The target was a glutaredoxin domain-containing protein from Candidatus Marinimicrobia.

Target sequence: MKHLEIYTAEWCAVCLALKKMLEHEKIPYTEIDVTKKDNYKEFLYEKTGYWGTPGIVLDDKPLRGGFPELARLIHQGYFREKKED

Starting minibinder sequence: DEEEEEEDIDIEGLDLEEYNRVIFRLLKRLFKDADNDPKAARRIIRILRRIIRIMKRKVRRNPDASSEDREFVDDLASAPEYIINLALEALDRQ

A model of the two together, with the target as the first chain:
Amino acid sequence: MKHLEIYTAEWCAVCLALKKMLEHEKIPYTEIDVTKKDNYKEFLYEKTGYWGTPGIVLDDKPLRGGFPELARLIHQGYFREKKED
Amino acid sequence: DEEEEEEDIDIEGLDLEEYNRVIFRLLKRLFKDADNDPKAARRIIRILRRIIRIMKRKVRRNPDASSEDREFVDDLASAPEYIINLALEALDRQ
Repeated sequence: MKHLEIYTAEWCAVCLALKKMLEHEKIPYTEIDVTKKDNYKEFLYEKTGYWGTPGIVLDDKPLRGGFPELARLIHQGYFREKKED
Repeated sequence: DEEEEEEDIDIEGLDLEEYNRVIFRLLKRLFKDADNDPKAARRIIRILRRIIRIMKRKVRRNPDASSEDREFVDDLASAPEYIINLALEALDRQ
């Protein structure tokens, strides 16, 4: 199964759009809110290699390329598995 | 007359955190207006696209922008466009 984790903040415009896209495309995800985390930039760097939100982790690996790369994977059918349909 | 479009007047003068904040606010308005106020939704889309265009040009023209700055702008430019396209499809079906 594909497992998508996103690390988000309440003030983050990209995070807002990302969640809308995932919900529209019906892709399940786990959200970890870092808004109130002290040193969240260091935390994100350790998780993703980048200081910014959203942090995207797909199948336990950081996703390089951020939002546009995830959108590309969705459009290429990466999450389309004919299991339950 | 001081009709201040409510938007930050000096869009080119914004830093990256300010771009995020303006775009965040506009996206939230768009979510509320897309089904309820088509005229407001279309106006927000025009404003969003103008801001994104200016932001992308500004970072592209800045030789001192770091790779992280460019990644930030790439995300902040592409993510709203997805939302805009969904909203336009919904508006066109009405």

All structures and changes in binding described here were computed, and none was measured in the laboratory.

## Variant 1

In short, F24→H + F31→L in the binder's first helix gave likely better binding. F24 had packed against target residues E10 to A13 and L16. Histidine kept most of this packing and added a hydrogen bond to the E10 backbone, suggesting that a polar ring suited the exposed target loop. L31 touched the target's L16 and K20, as F31 had. Both mutations were carried forward as the current lead, with their separate contributions unresolved.

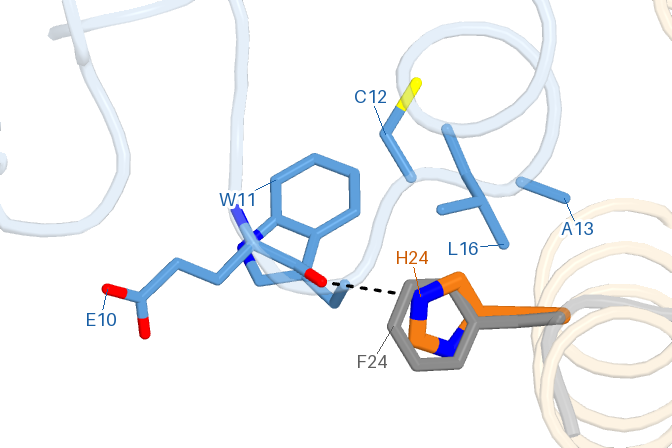
F24→H beside target E10 to A13 and L16, with the old side chain gray, the new one orange and the target blue. These views use one predicted model apiece and draw its polar contacts as dashes; the text goes by what most predictions agree on, which may be fewer bonds.

## Variant 2

Against the target, K28→P + E68→D was predicted to perform on par with the current lead. Proline rested on target L16, which lysine had only grazed, but binder L31 lost that contact. In the third helix, the shorter D68 still lay against target Y50 and W51, exchanging a hydrogen bond to Y45 for one to W51. These exchanges may have cancelled out, and neither mutation was kept.

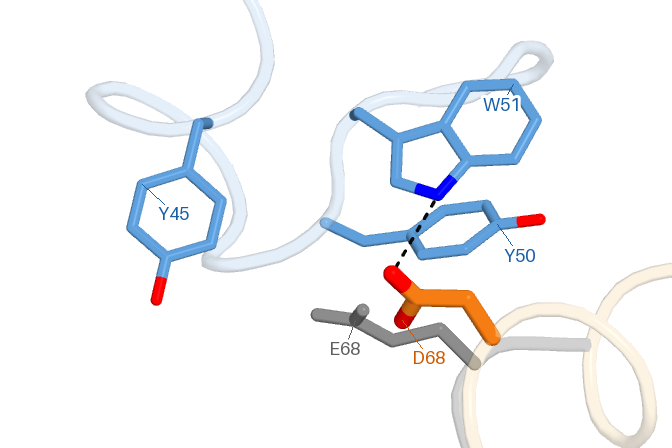
E68→D with target Y45, Y50 and W51.

## Variant 3

Relative to the current lead, L27→R + Y82→R made the predicted interaction far weaker, leaving no reliable binding pose. Binder L27 had lain just within reach of target A13 and L16, while Y82 had packed on target M21 and F67 and hydrogen-bonded to H24 and E25. Placing charges against these partly hydrophobic surfaces was probably costly.

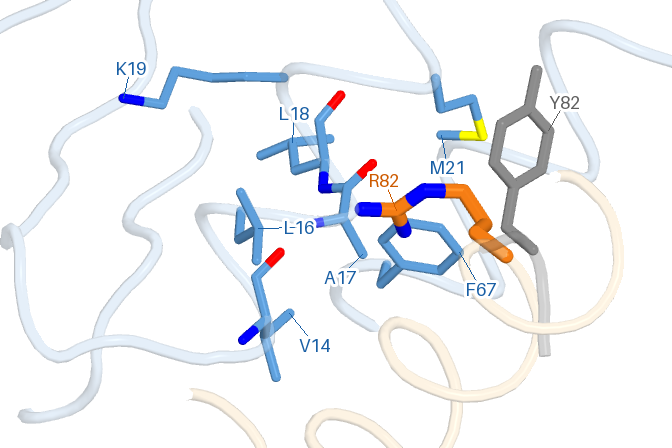
Y82→R laid onto the earlier pose, near target A17, M21 and F67.

## Variant 4

For I23→Y + L27→F, the forecast was much worse binding, and the complex could not be modelled with confidence. Both original first-helix residues had faced the target's A13, with I23 packed against it. Two aromatic rings may have been too bulky for such a close approach.

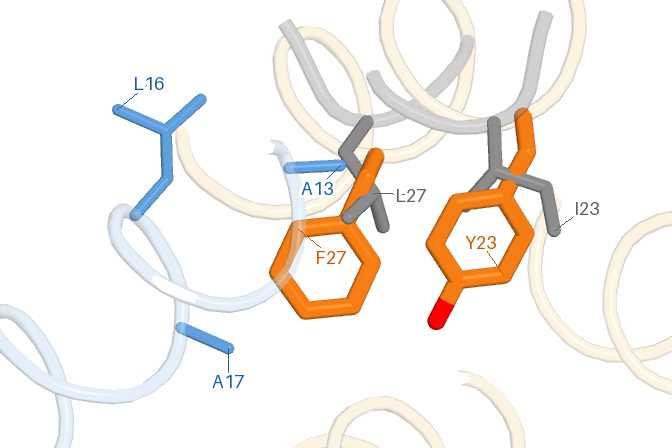
I23→Y + L27→F near target A13, L16 and A17.

## Variant 5

The D69→E + A79→E variant performed far below the current lead in the prediction and found no dependable pose. Binder D69 had made no lasting contact, whereas A79 had nestled against target V14 and F67. Burying a carboxylate on that hydrophobic patch was the likelier cause.

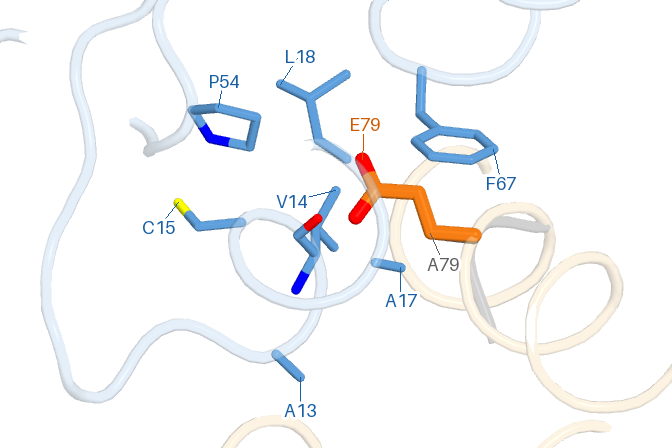
A79→E superimposed on the earlier pose, near target V14, L18 and F67.

## Variant 6

Compared with the current lead, H24→V + S78→V greatly weakened the modelled interaction. Valine at binder position 24 touched only target C12 and A13, giving up the E10 hydrogen bond and the packing on W11 and L16. V78 met target F67 instead of P68, and binder Y82 lost its bond to target E25. Losing the ring at 24 plausibly mattered, although V78 may also have shifted the third helix.

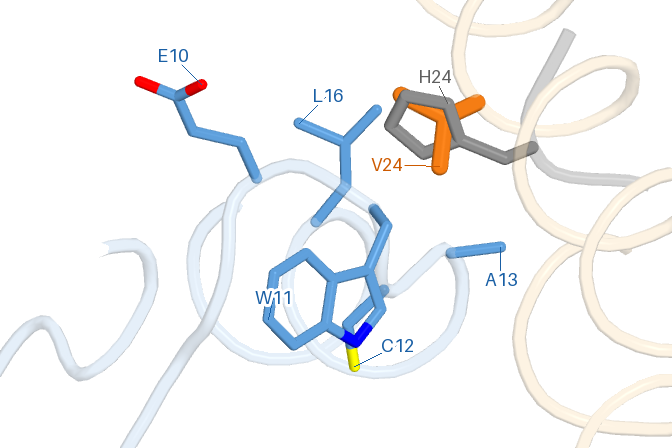
H24→V with target E10 to A13 and L16.

## Variant 7

The result for N20→L + A79→K was likely much poorer binding, with no credible pose. Binder N20 had hydrogen-bonded to the backbone of target W11 and A13, which a leucine side chain cannot do. Lysine also brought length and charge to the small site against target V14 and F67. Either could have explained the loss.

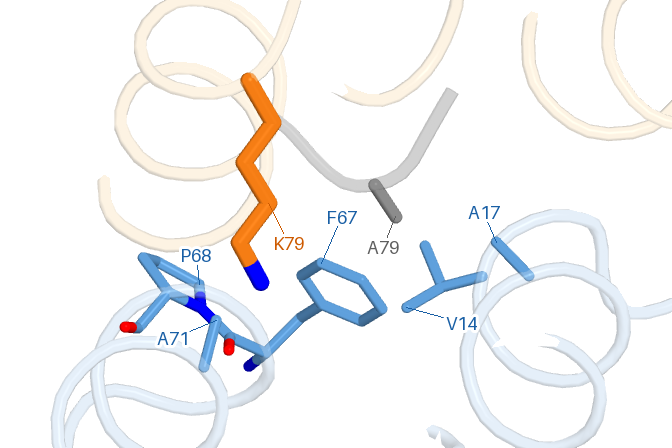
A79→K placed on the earlier pose, near target V14, A17 and F67.

## Variant 8

Against the target, E68→D + Y82→F was computed to match the current lead, and it was not adopted. D68 stayed on target Y50 and W51 without the bond to Y45. F82 gave up the tyrosine's hydrogen bonds and its F67 contact but packed on target K20, M21 and H24. The ring therefore seemed more important than its hydroxyl.

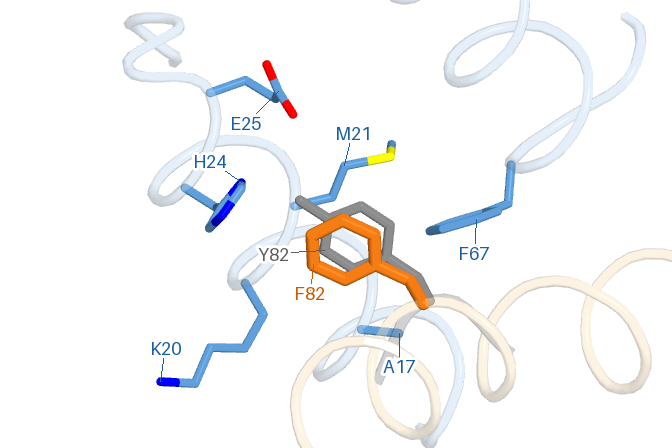
Y82→F with target K20, M21, H24, E25 and F67.

## Variant 9

Relative to the current lead, N20→I + L76→Y sharply reduced predicted binding and left the binder's placement uncertain. Isoleucine could not reproduce asparagine's bonds to the target backbone. In the third helix, tyrosine may have crowded target V14, on which L76 had rested.

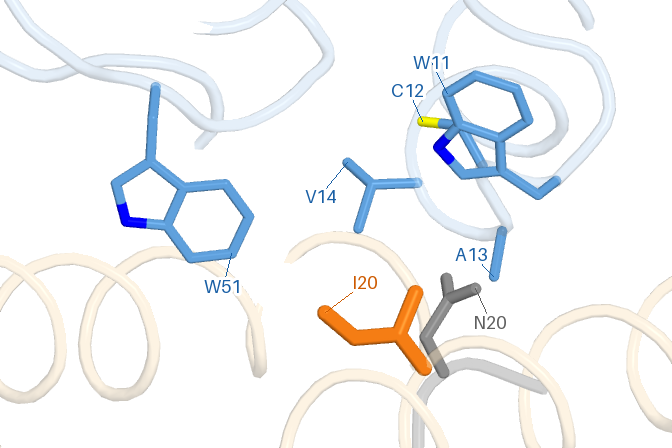
N20→I near target W11 to V14 and W51.

## Variant 10

In brief, N20→Y + E71→L was expected to bind far worse, again without a trustworthy pose. Binder E71 had lain against target Y50, a contact that leucine might have preserved. Suspicion thus fell on replacing the compact amide of N20 with a large ring beside target W11 and A13.

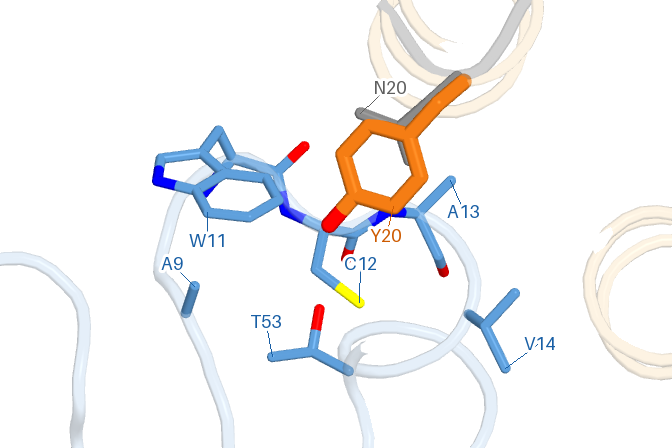
N20→Y overlaid on the earlier pose, near target W11 to V14.

## Variant 11

The D74→R + S78→A variant was predicted to outperform the current lead. Binder D74 had no persistent target contact, but the longer arginine reached target G65 and P68. A78 kept serine's contact with P68, and binder D75 gained packing on target F67. Wider coverage of this patch and alanine's preference for helices may both have helped. The pair was carried forward into the new current lead.

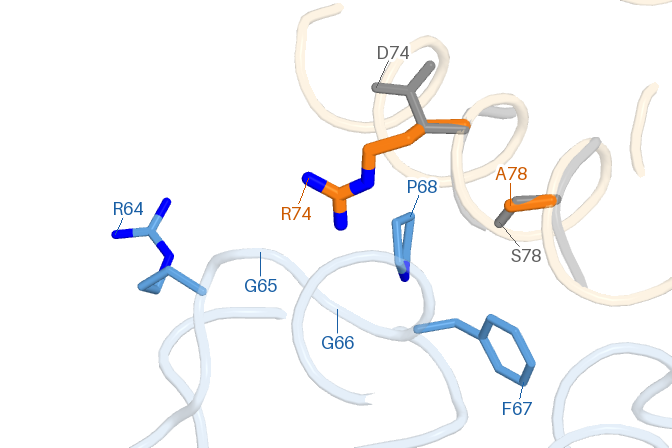
D74→R + S78→A beside target R64 to P68.

## Variant 12

Relative to the current lead, I54→V + N62→D left the predicted interaction neither stronger nor weaker. These positions, in the binder's second helix and a loop, made no sustained target contact before or after, which probably explained the indifference. Neither mutation was retained.

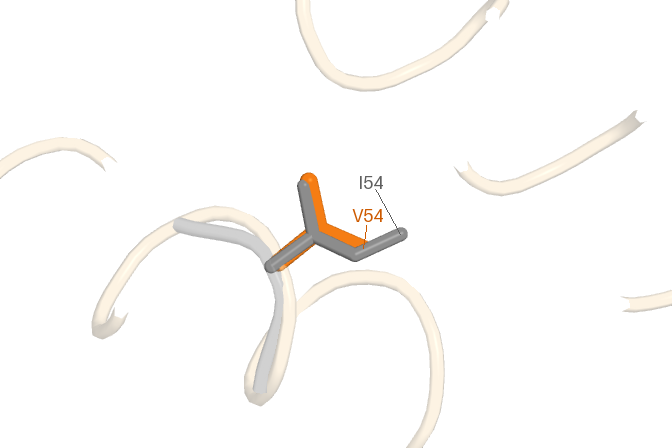
I54→V, with no target residue close enough to be drawn.

## Variant 13

The outcome of E5→A + D75→S was likely no change, so the current lead stood. Position 5, in a binder loop, stayed off the interface. S75 still touched target V14 but lost aspartate's packing on F67 and its hydrogen bond to that residue's backbone, while binder A78 picked up an F67 contact. Binder E68 and R74 also lost contacts, and the structure did not readily explain this tolerance.

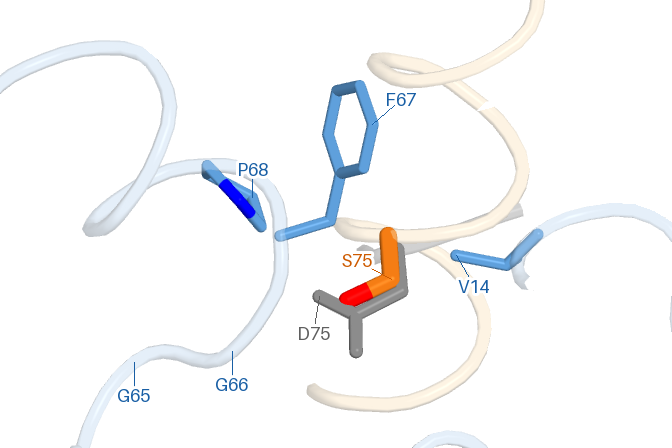
D75→S with target V14 and G65 to P68.

## Variant 14

Against the target, E71→Y + F72→Y performed about as well as the current lead in the model, and was set aside. In that lead, binder E71 formed a salt bridge with target R64. Y71 instead packed on G66 and hydrogen-bonded to the R64 and G66 backbone, perhaps an even trade. Y72 lay on target W51, whereas F72 had only brushed Y50.

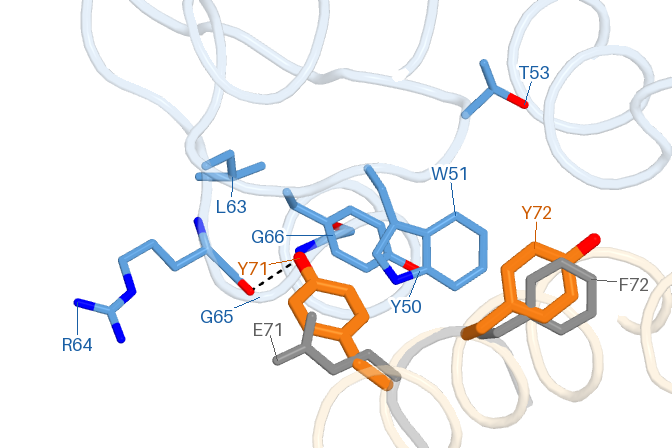
E71→Y + F72→Y with target Y50, W51 and R64 to G66.

## Variant 15

Compared with the current lead, E71→K + L76→F made the computed interaction much weaker. K71 touched target Y50 but forfeited the salt bridge, putting a like charge near R64. F76 contacted target A13 as well as V14, while binder L31 and E68 lost target L16 and W51, respectively. Charge repulsion, displacement by the larger ring, or both may have been responsible.

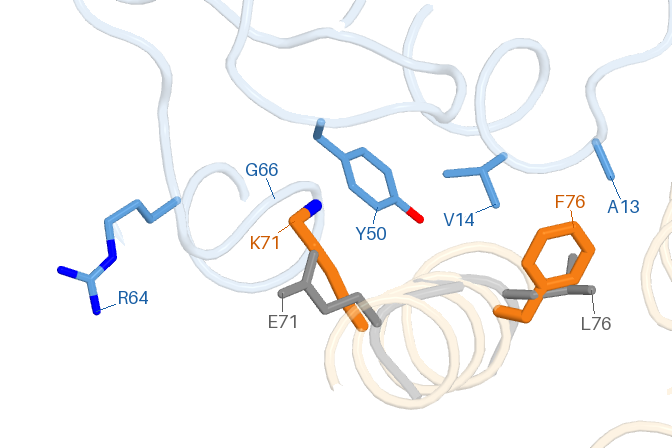
E71→K + L76→F with target A13, V14, Y50, R64 and G66.

## Variant 16

Put briefly, D75→W + A79→M gave likely far worse binding. Both residues kept their packing on target V14 and F67, with W75 extending to G66 and P68, and M79 to A17 and L18. However, the hydrogen bond to the F67 backbone disappeared, and binder E68, R74 and A78 each lost a contact. The added bulk probably propped the helix away from the target.

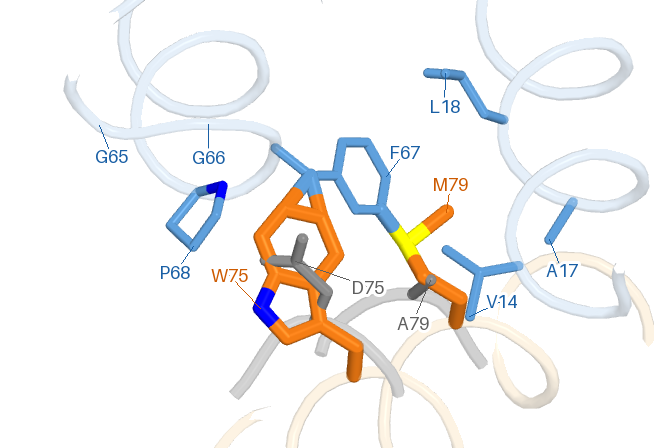
D75→W + A79→M with target V14, A17, L18 and G65 to P68.

## The resulting design

The best design was variant 11, carrying F24→H + F31→L + D74→R + S78→A. It was predicted to bind far better than the starting design, with a confidently modelled interface.

Final sequence: DEEEEEEDIDIEGLDLEEYNRVIHRLLKRLLKDADNDPKAARRIIRILRRIIRIMKRKVRRNPDASSEDREFVRDLAAAPEYIINLALEALDRQ

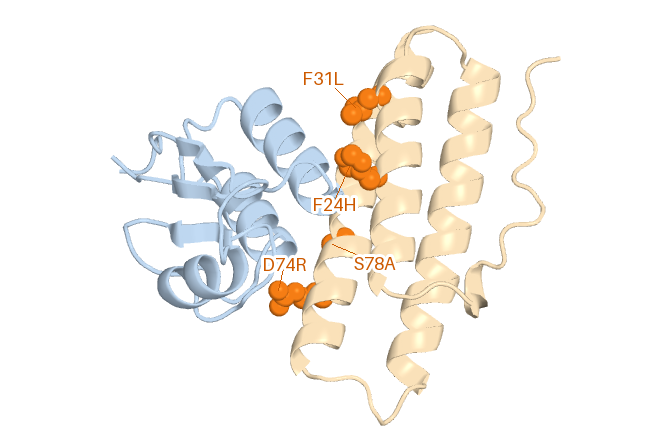
The final complex, with the target pale blue, the binder pale orange and the mutated side chains as orange spheres.

Because mutations came in pairs, the preferences at each position remained inferences. In the binder's first helix, the predictions favored compact polar groups that could bond to the backbone of target E10, W11 and A13, namely the amide of N20 and the ring of H24. Aliphatic I23 and L31 suited the surface formed by target A13, L16 and K20.

In the third helix, they favored moderate-sized L76 and small A78 and A79 against target V14, F67 and P68, with a long R74 reaching G65 and P68. Position 82 suited an aromatic ring on target M21, and position 71 accepted glutamate or tyrosine near target R64. Binder I83 and L86, never varied, extended the packing along target A17, K20 and H24, while positions 68 and 75 tolerated smaller polar residues.

The predictions argued against replacing N20, adding bulk at 23, 27, 75, 76 or 79, placing charge at 27, 79 or 82, putting lysine at 71, and using valine at 24 and 78. Overall, they favored a close fit with polar groups matched to the target backbone over larger side chains that simply touched more of the target.